# Mutations in a minibinder directed at the ribosomal silencing factor RsfS

The surface covered by the binder ran across the β-strands of RsfS from *Candidatus* Finniella inopinata and onto an adjoining helix and loops. It offered aromatic and aliphatic side chains alongside charged groups. The binder was a helical protein of 74 residues. All structures and binding effects described here, however plausible, were computed rather than measured.

Target sequence: MVTLSPPELIELITEILDDRKALDIVILDLKDRGAIVDYMIIASATSGRQVGALADTLSQSLKQRGILPVVEGMAQADWVLVDAGDVWVHIFKPDIRLFYNLEKMWSGAQVPSDLIVA

Starting binder sequence: MSLFEKLDEDNYSVYRANRLDRILDAIASKMPEEEAKELKESIGKLIDFFIETKSERFYQTIEQIFNYKEQELQ

Folding the sequences together gives this model.
Amino acid sequence: MVTLSPPELIELITEILDDRKALDIVILDLKDRGAIVDYMIIASATSGRQVGALADTLSQSLKQRGILPVVEGMAQADWVLVDAGDVWVHIFKPDIRLFYNLEKMWSGAQVPSDLIVA
Amino acid sequence: MSLFEKLDEDNYSVYRANRLDRILDAIASKMPEEEAKELKESIGKLIDFFIETKSERFYQTIEQIFNYKEQELQ
Repeated sequence: MVTLSPPELIELITEILDDRKALDIVILDLKDRGAIVDYMIIASATSGRQVGALADTLSQSLKQRGILPVVEGMAQADWVLVDAGDVWVHIFKPDIRLFYNLEKMWSGAQVPSDLIVA
Repeated sequence: MSLFEKLDEDNYSVYRANRLDRILDAIASKMPEEEAKELKESIGKLIDFFIETKSERFYQTIEQIFNYKEQELQ
């Protein structure tokens, strides 16, 4: 099965998140840092409904490309994880303080802003 | 009281919880008190969410954050 390269997968995911009005999209490159996944994408939503909608849209788009994601956290939709294989996507309700602490702890892993759409 | 004590109550390993406590204390000791307090509050929220979801992937996310920071403290 031909799959998207990690840059292509990241671009697809970030385009969907931006198109669906997710906020503060951050890409973390975790290669060579002993992480379980190569990349994480972090984004905020304005409500639990938007968190769920973003996750559903991502899941459907990935499936159309032959990628079967694992989605966790949908019951409460405070924090949803979409596991797309080489990339895990984290979608939060707006708790900017929680978001900043994740970024701060991985600050050296952030991808330059020219890869961030929002 | 340990922030990770709730994880033990929900059948997460005492060893994993104790390890995260040690790393968190090490990280907090190297920052201003006000920042350390904010960090611990944020981690507390992550742990609460964890317990609600019972997801190993969410737990692994927190562990990866802490593993990354432990390496930086070397």

At the outset, the binder's second helix lay against the target's Trp79 and Met105. Its third helix reached from the strand residues Glu72 and Asp83 to Trp106 and the loop around Ile36. Each mutation was made in the best design so far and compared with it.

## 1. Leucine 46 to valine

The leucine 46 to valine variant was predicted to bind as well as the starting design. In the second helix, leucine had rested against the target's Trp79. Valine kept that contact and added Leu98, suggesting that a smaller hydrophobic group sufficed. The mutation was not retained.

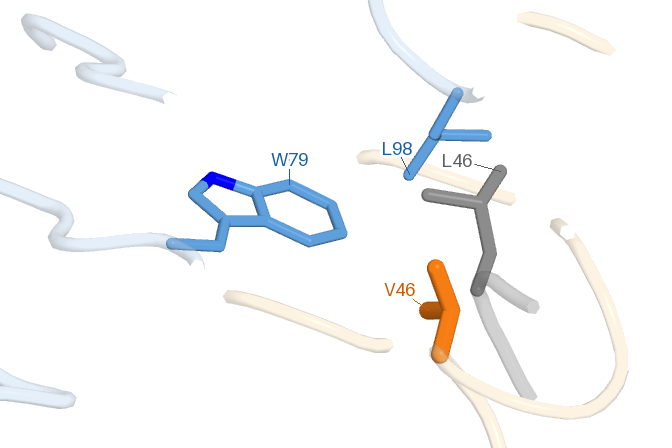
Leucine 46 to valine near Trp79 and Leu98, with the old side chain gray, the new one orange and target residues blue. Only one of the repeated predictions is pictured each time, with dashes for its possible hydrogen bonds; the description keeps to bonds found in a majority of the models.

## 2. Glutamine 64 to leucine

Changing glutamine 64 to leucine seemed not to matter for predicted binding. This third-helix residue had touched the target's Ala35 and Ile36, whereas leucine met Ala35, Met40 and Trp106. The binder's Glu52 also gained a hydrogen bond to the target's Gln76. Neither change brought a net benefit, and glutamine stayed.

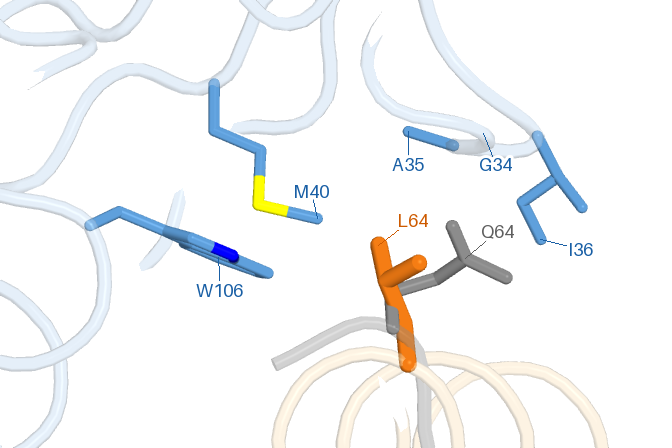
Glutamine 64 to leucine, with target residues Ala35, Ile36, Met40 and Trp106.

## 3. Tyrosine 68 to methionine

Mutating tyrosine 68 to methionine left computed binding about where it was. The third-helix tyrosine had hydrogen-bonded to the target's Arg33 and lain against Arg33, Met105 and Trp106; methionine kept only Trp106. A new hydrogen bond from the binder's Lys45 to the target's Phe99 backbone may have offset the losses. Tyrosine was kept.

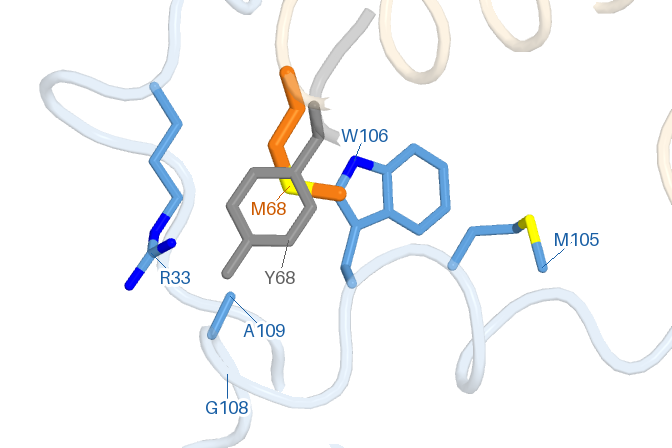
Tyrosine 68 to methionine, with target residues Arg33, Met105 and Trp106.

## 4. Phenylalanine 66 to lysine

The phenylalanine 66 to lysine variant was modelled as an equal of the best design so far. The ring, on the third helix, had only grazed the target's Met105, and lysine made no lasting contact. The aromatic group therefore appeared dispensable, although the mutation was not adopted.

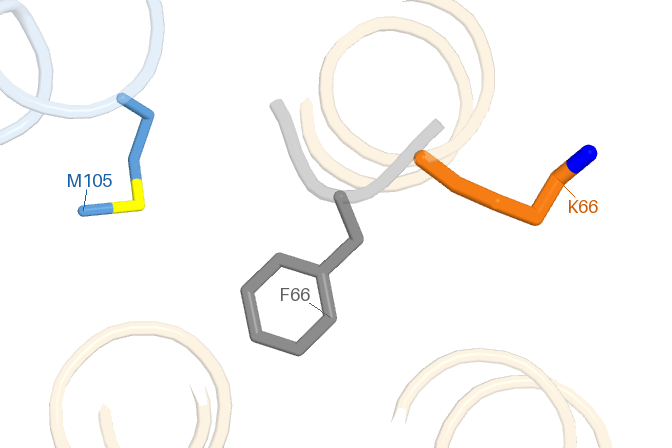
Phenylalanine 66 to lysine, with the target's Met105.

## 5. Glutamate 38 to lysine

Replacing glutamate 38 with lysine appeared to hurt predicted binding. This second-helix glutamate had no persistent target contact, and the variant could not be placed reliably. Charge reversal near the target's Arg97 may have been unfavorable, but the contacts did not establish a cause.

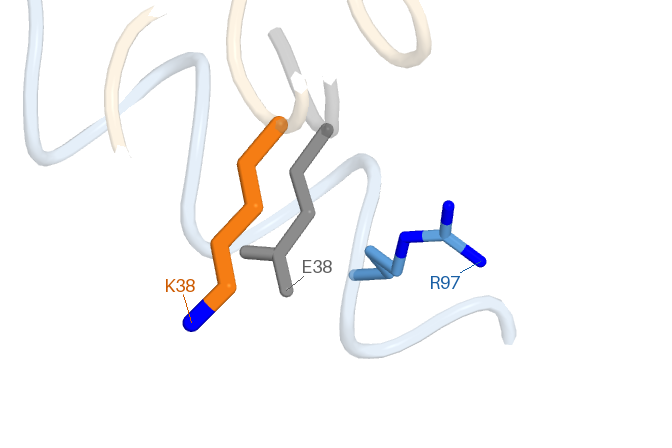
Glutamate 38 to lysine near the target's Arg97, with the variant laid onto the earlier design's pose.

## 6. Threonine 61 to tryptophan

Mutating threonine 61 to tryptophan impaired computed binding. Threonine had sat on the third helix against the target's His90, while the variant had no dependable binding arrangement. The large indole ring probably did not fit the space between helix and sheet.

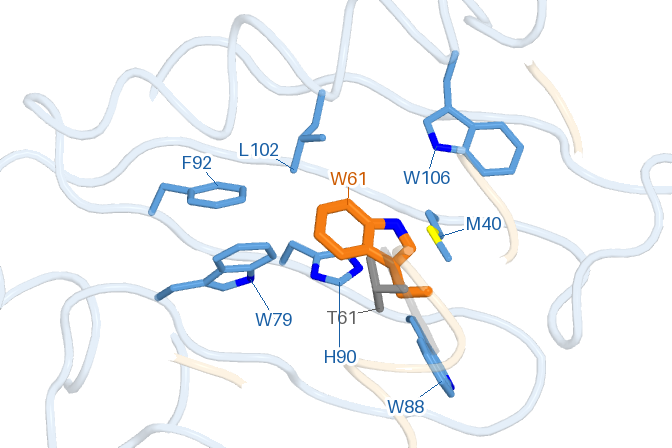
Threonine 61 to tryptophan, with target residues including Met40, Trp79, Trp88 and His90.

## 7. Arginine 57 to glutamate

The arginine 57 to glutamate variant was expected to bind about as well as the best design so far. The third-helix arginine had formed salt bridges with the target's Glu72 and Asp83 while lying across Val70, Leu81 and Trp88. Glutamate preserved the packing but brought negative charge close to both acids. The salt bridges thus seemed less important than their chemistry suggested. Arginine remained.

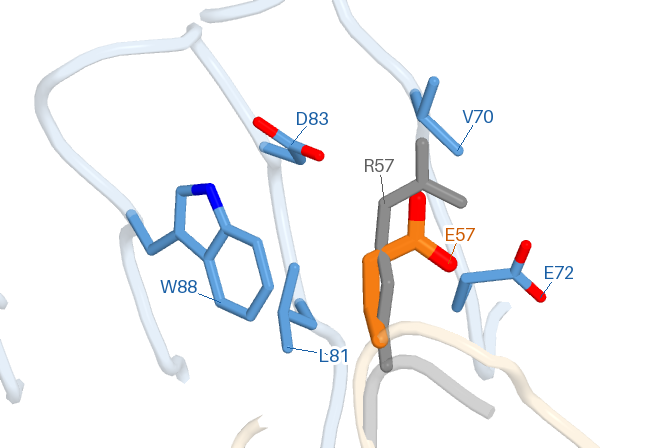
Arginine 57 to glutamate, with target residues Val70, Glu72, Leu81, Asp83 and Trp88.

## 8. Phenylalanine 66 to glutamate

Changing phenylalanine 66 to glutamate seemed to harm predicted binding. The slight contact with the target's Met105 gave way to an uncertain placement of the binder. Because lysine had been tolerated here, the negative charge was a likelier cause than the missing ring.

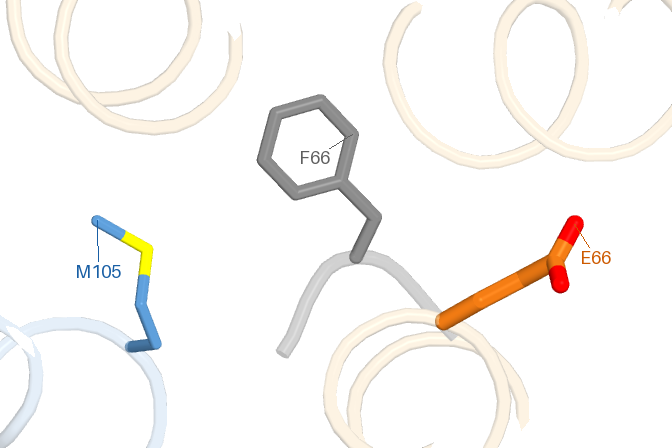
Phenylalanine 66 to glutamate, with the target's Met105.

## 9. Phenylalanine 66 to aspartate

Substituting phenylalanine 66 with aspartate weakened modelled binding. Again, a marginal contact with the target's Met105 was exchanged for an unreliable complex. Both acids fared worse than lysine, which pointed to charge, though aspartate's poor helix propensity may have contributed.

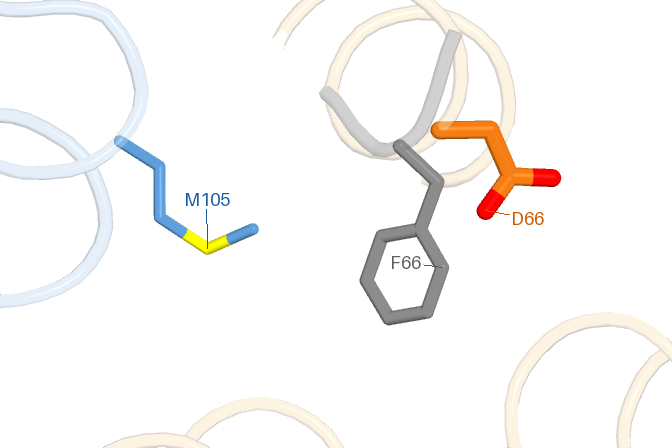
Phenylalanine 66 to aspartate near the target's Met105, with the variant laid onto the earlier design's pose.

## 10. Lysine 69 to leucine

The lysine 69 to leucine variant matched the best design so far in predicted binding. Late in the third helix, lysine had leaned on the target's Met105, which leucine scarcely reached. Neither that contact nor the positive charge seemed essential, and the mutation was set aside.

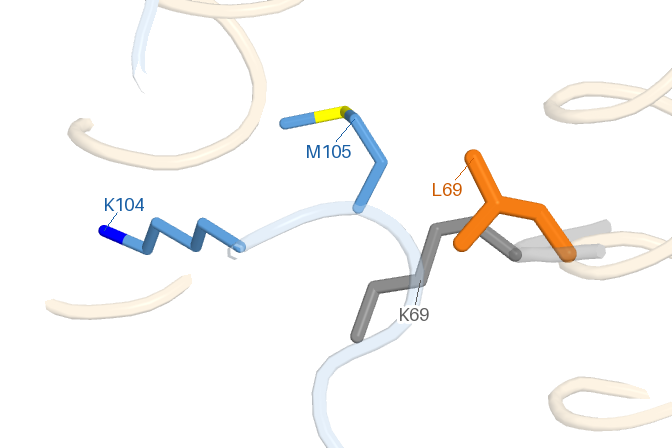
Lysine 69 to leucine, with target residues Lys104 and Met105.

## 11. Phenylalanine 58 to proline

Changing phenylalanine 58 to proline appeared detrimental to computed binding. The ring had covered the target's Glu72, Trp79 and Leu81, and no trustworthy complex emerged without it. Proline removes aromatic packing and can also distort a helix, so either effect could have been responsible.

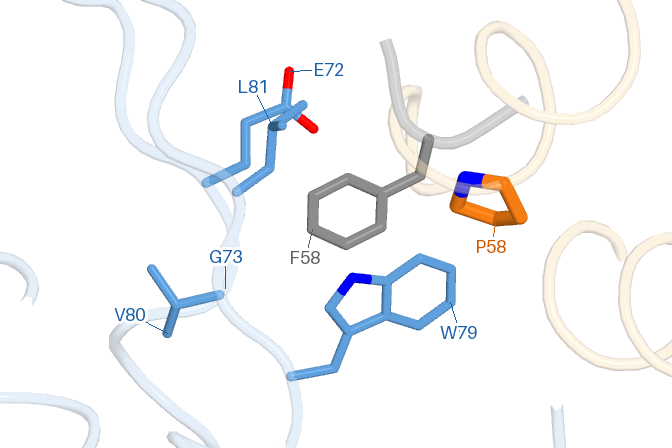
Phenylalanine 58 to proline, with target residues Glu72, Trp79 and Leu81.

## 12. Lysine 69 to methionine

Mutating lysine 69 to methionine did not appreciably move predicted binding. Like leucine, methionine only brushed the target's Met105. The binder's Tyr68 and Gln71 gained hydrogen bonds to the target backbone at Gly108 and Gly34, respectively, without evident benefit. The starting design remained the best design so far.

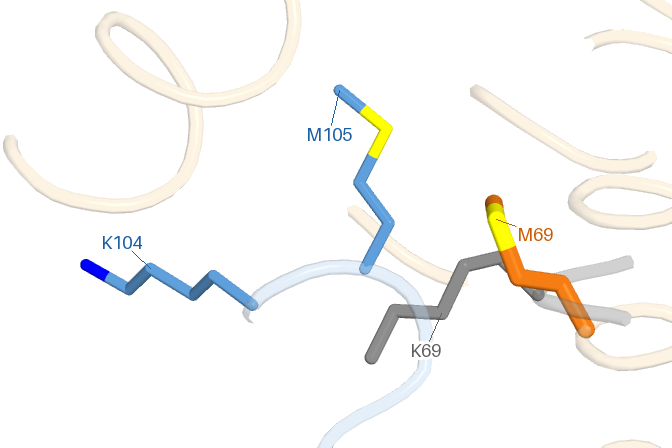
Lysine 69 to methionine, with target residues Lys104 and Met105.

## 13. Serine 42 to glutamine

The serine 42 to glutamine variant was predicted to be a far better binder, and became the best design so far. Serine, on the second helix, had made no stable target contact. The longer glutamine hydrogen-bonded to the backbone of the target's Phe99 and Tyr100 and lay against Met105. Its amide plausibly supplied both the reach and the polar groups needed to engage that backbone.

Elsewhere, the binder's Lys45 bonded to the Phe99 backbone and the backbone of its Arg57 to Glu72, while its Thr61 left His90. The Lys45 bond had also appeared in neutral variants, so it was unlikely to explain the gain alone.

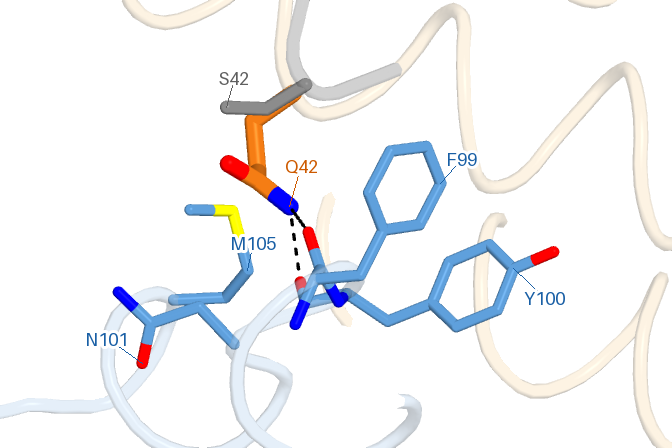
Serine 42 to glutamine near target residues Phe99, Tyr100 and Met105, with the old binder laid onto the new pose.

## 14. Lysine 45 to glutamate

Changing lysine 45 to glutamate in the Gln42 design seemed to hurt predicted binding severely. Both side chains lay against the target's Phe99 and Tyr100, but glutamate could not donate lysine's hydrogen bond to the Phe99 backbone. The binder's Gln42 also lost its backbone bonds, suggesting that these second-helix neighbors worked together. A new salt bridge between the binder's Glu38 and the target's Lys104 did not compensate.

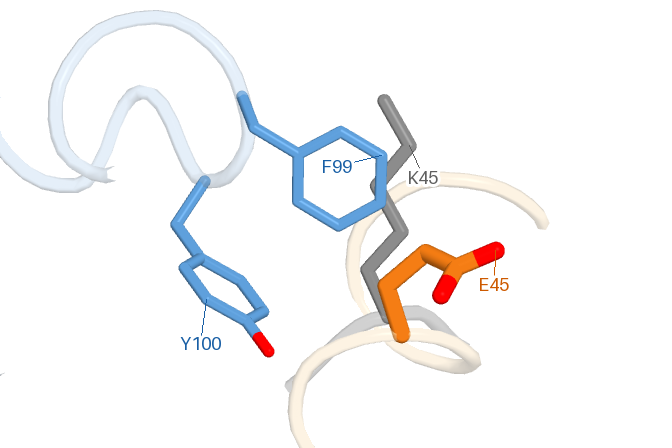
Lysine 45 to glutamate, with target residues Phe99 and Tyr100.

## 15. Phenylalanine 49 to glutamine

Mutating phenylalanine 49 to glutamine greatly impaired modelled binding. The second-helix ring had nestled against the target's Trp79 and Tyr100. Glutamine touched both and even hydrogen-bonded to Tyr100, yet the bonds from the binder's Gln42 and from its Arg57 backbone disappeared. Aromatic packing here probably steadied the wider interface.

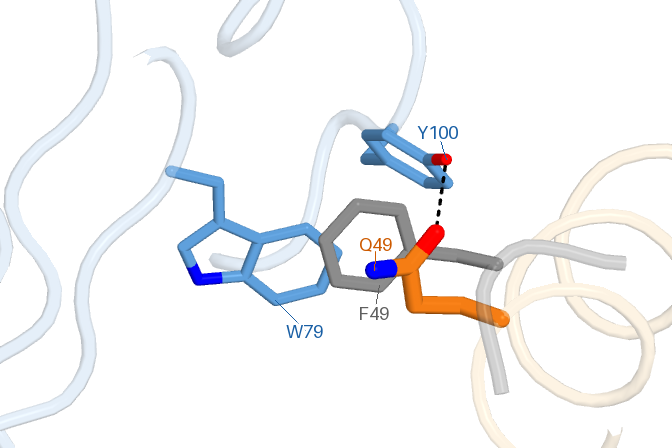
Phenylalanine 49 to glutamine, with target residues Trp79 and Tyr100.

## 16. Asparagine 67 to lysine

The asparagine 67 to lysine variant was computed to be a worse binder than the best design so far. The third-helix asparagine had hydrogen-bonded to the backbone of the target's Gly34. Lysine touched Gly34 without that bond, and the binder's Gln42 lost its bond to Phe99. The short amide apparently suited this loop better.

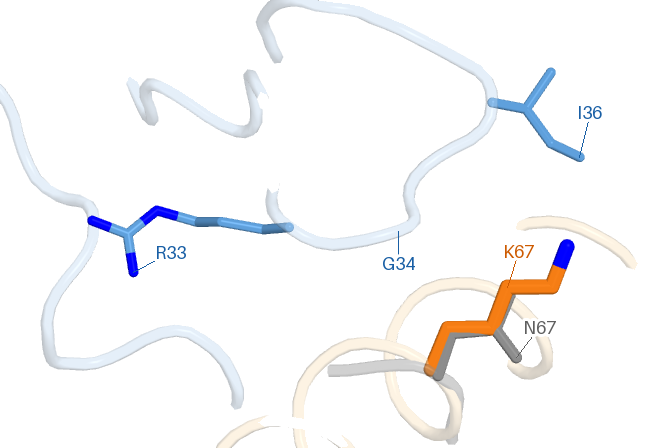
Asparagine 67 to lysine, with target residues Arg33, Gly34 and Ile36.

## 17. Serine 55 to glutamate

Changing serine 55 to glutamate appeared to help predicted binding, and the mutation was carried forward. In the loop before the third helix, serine had hydrogen-bonded to the target's Glu72. Glutamate still touched Glu72 but bonded instead to the Gly73 backbone, and the binder's Phe58 gained contact with Gly73. These additions presumably outweighed the closeness of like charges.

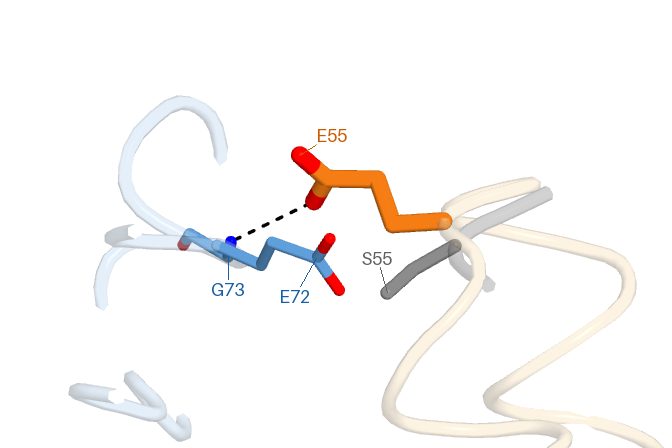
Serine 55 to glutamate, with target residues Glu72 and Gly73.

## The resulting design and the preferences of the target

The best design overall combined serine 42 to glutamine with serine 55 to glutamate. It was predicted to bind far better than the starting design, through a confidently modelled interface.

Final binder sequence: MSLFEKLDEDNYSVYRANRLDRILDAIASKMPEEEAKELKEQIGKLIDFFIETKEERFYQTIEQIFNYKEQELQ

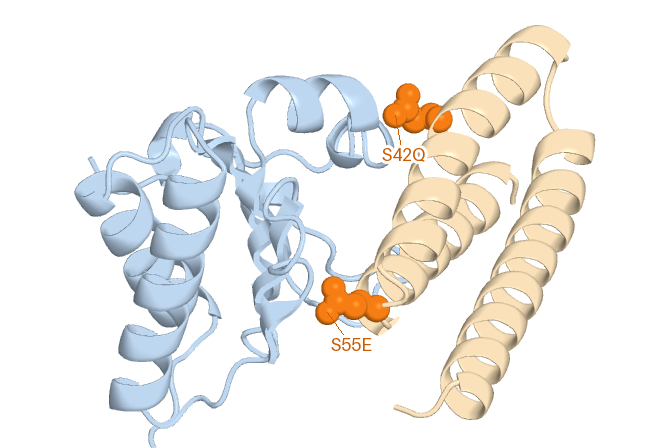
The whole final complex, with the target pale blue, the binder pale orange and the side chains that differ from the start as orange spheres.

The predictions favored hydrogen bonds to the target's backbone, supported by hydrophobic packing. Glutamine at binder position 42 and lysine at 45 suited the backbone around Phe99 and Tyr100, glutamate at 55 suited Gly73, and asparagine at 67 suited Gly34. Phenylalanines at 49 and 58 and an aliphatic residue at 46 covered the surface around the target's Trp79.

Binder positions 57, 64, 68 and 69 tolerated the substitutions tried in the starting design, and charge complementarity with the target's Glu72 seemed to count for little. The predictions disfavored acids at binder positions 45 and 66, lysine at 38 or 67, glutamine in place of the ring at 49, proline at 58 and the bulk of tryptophan at 61.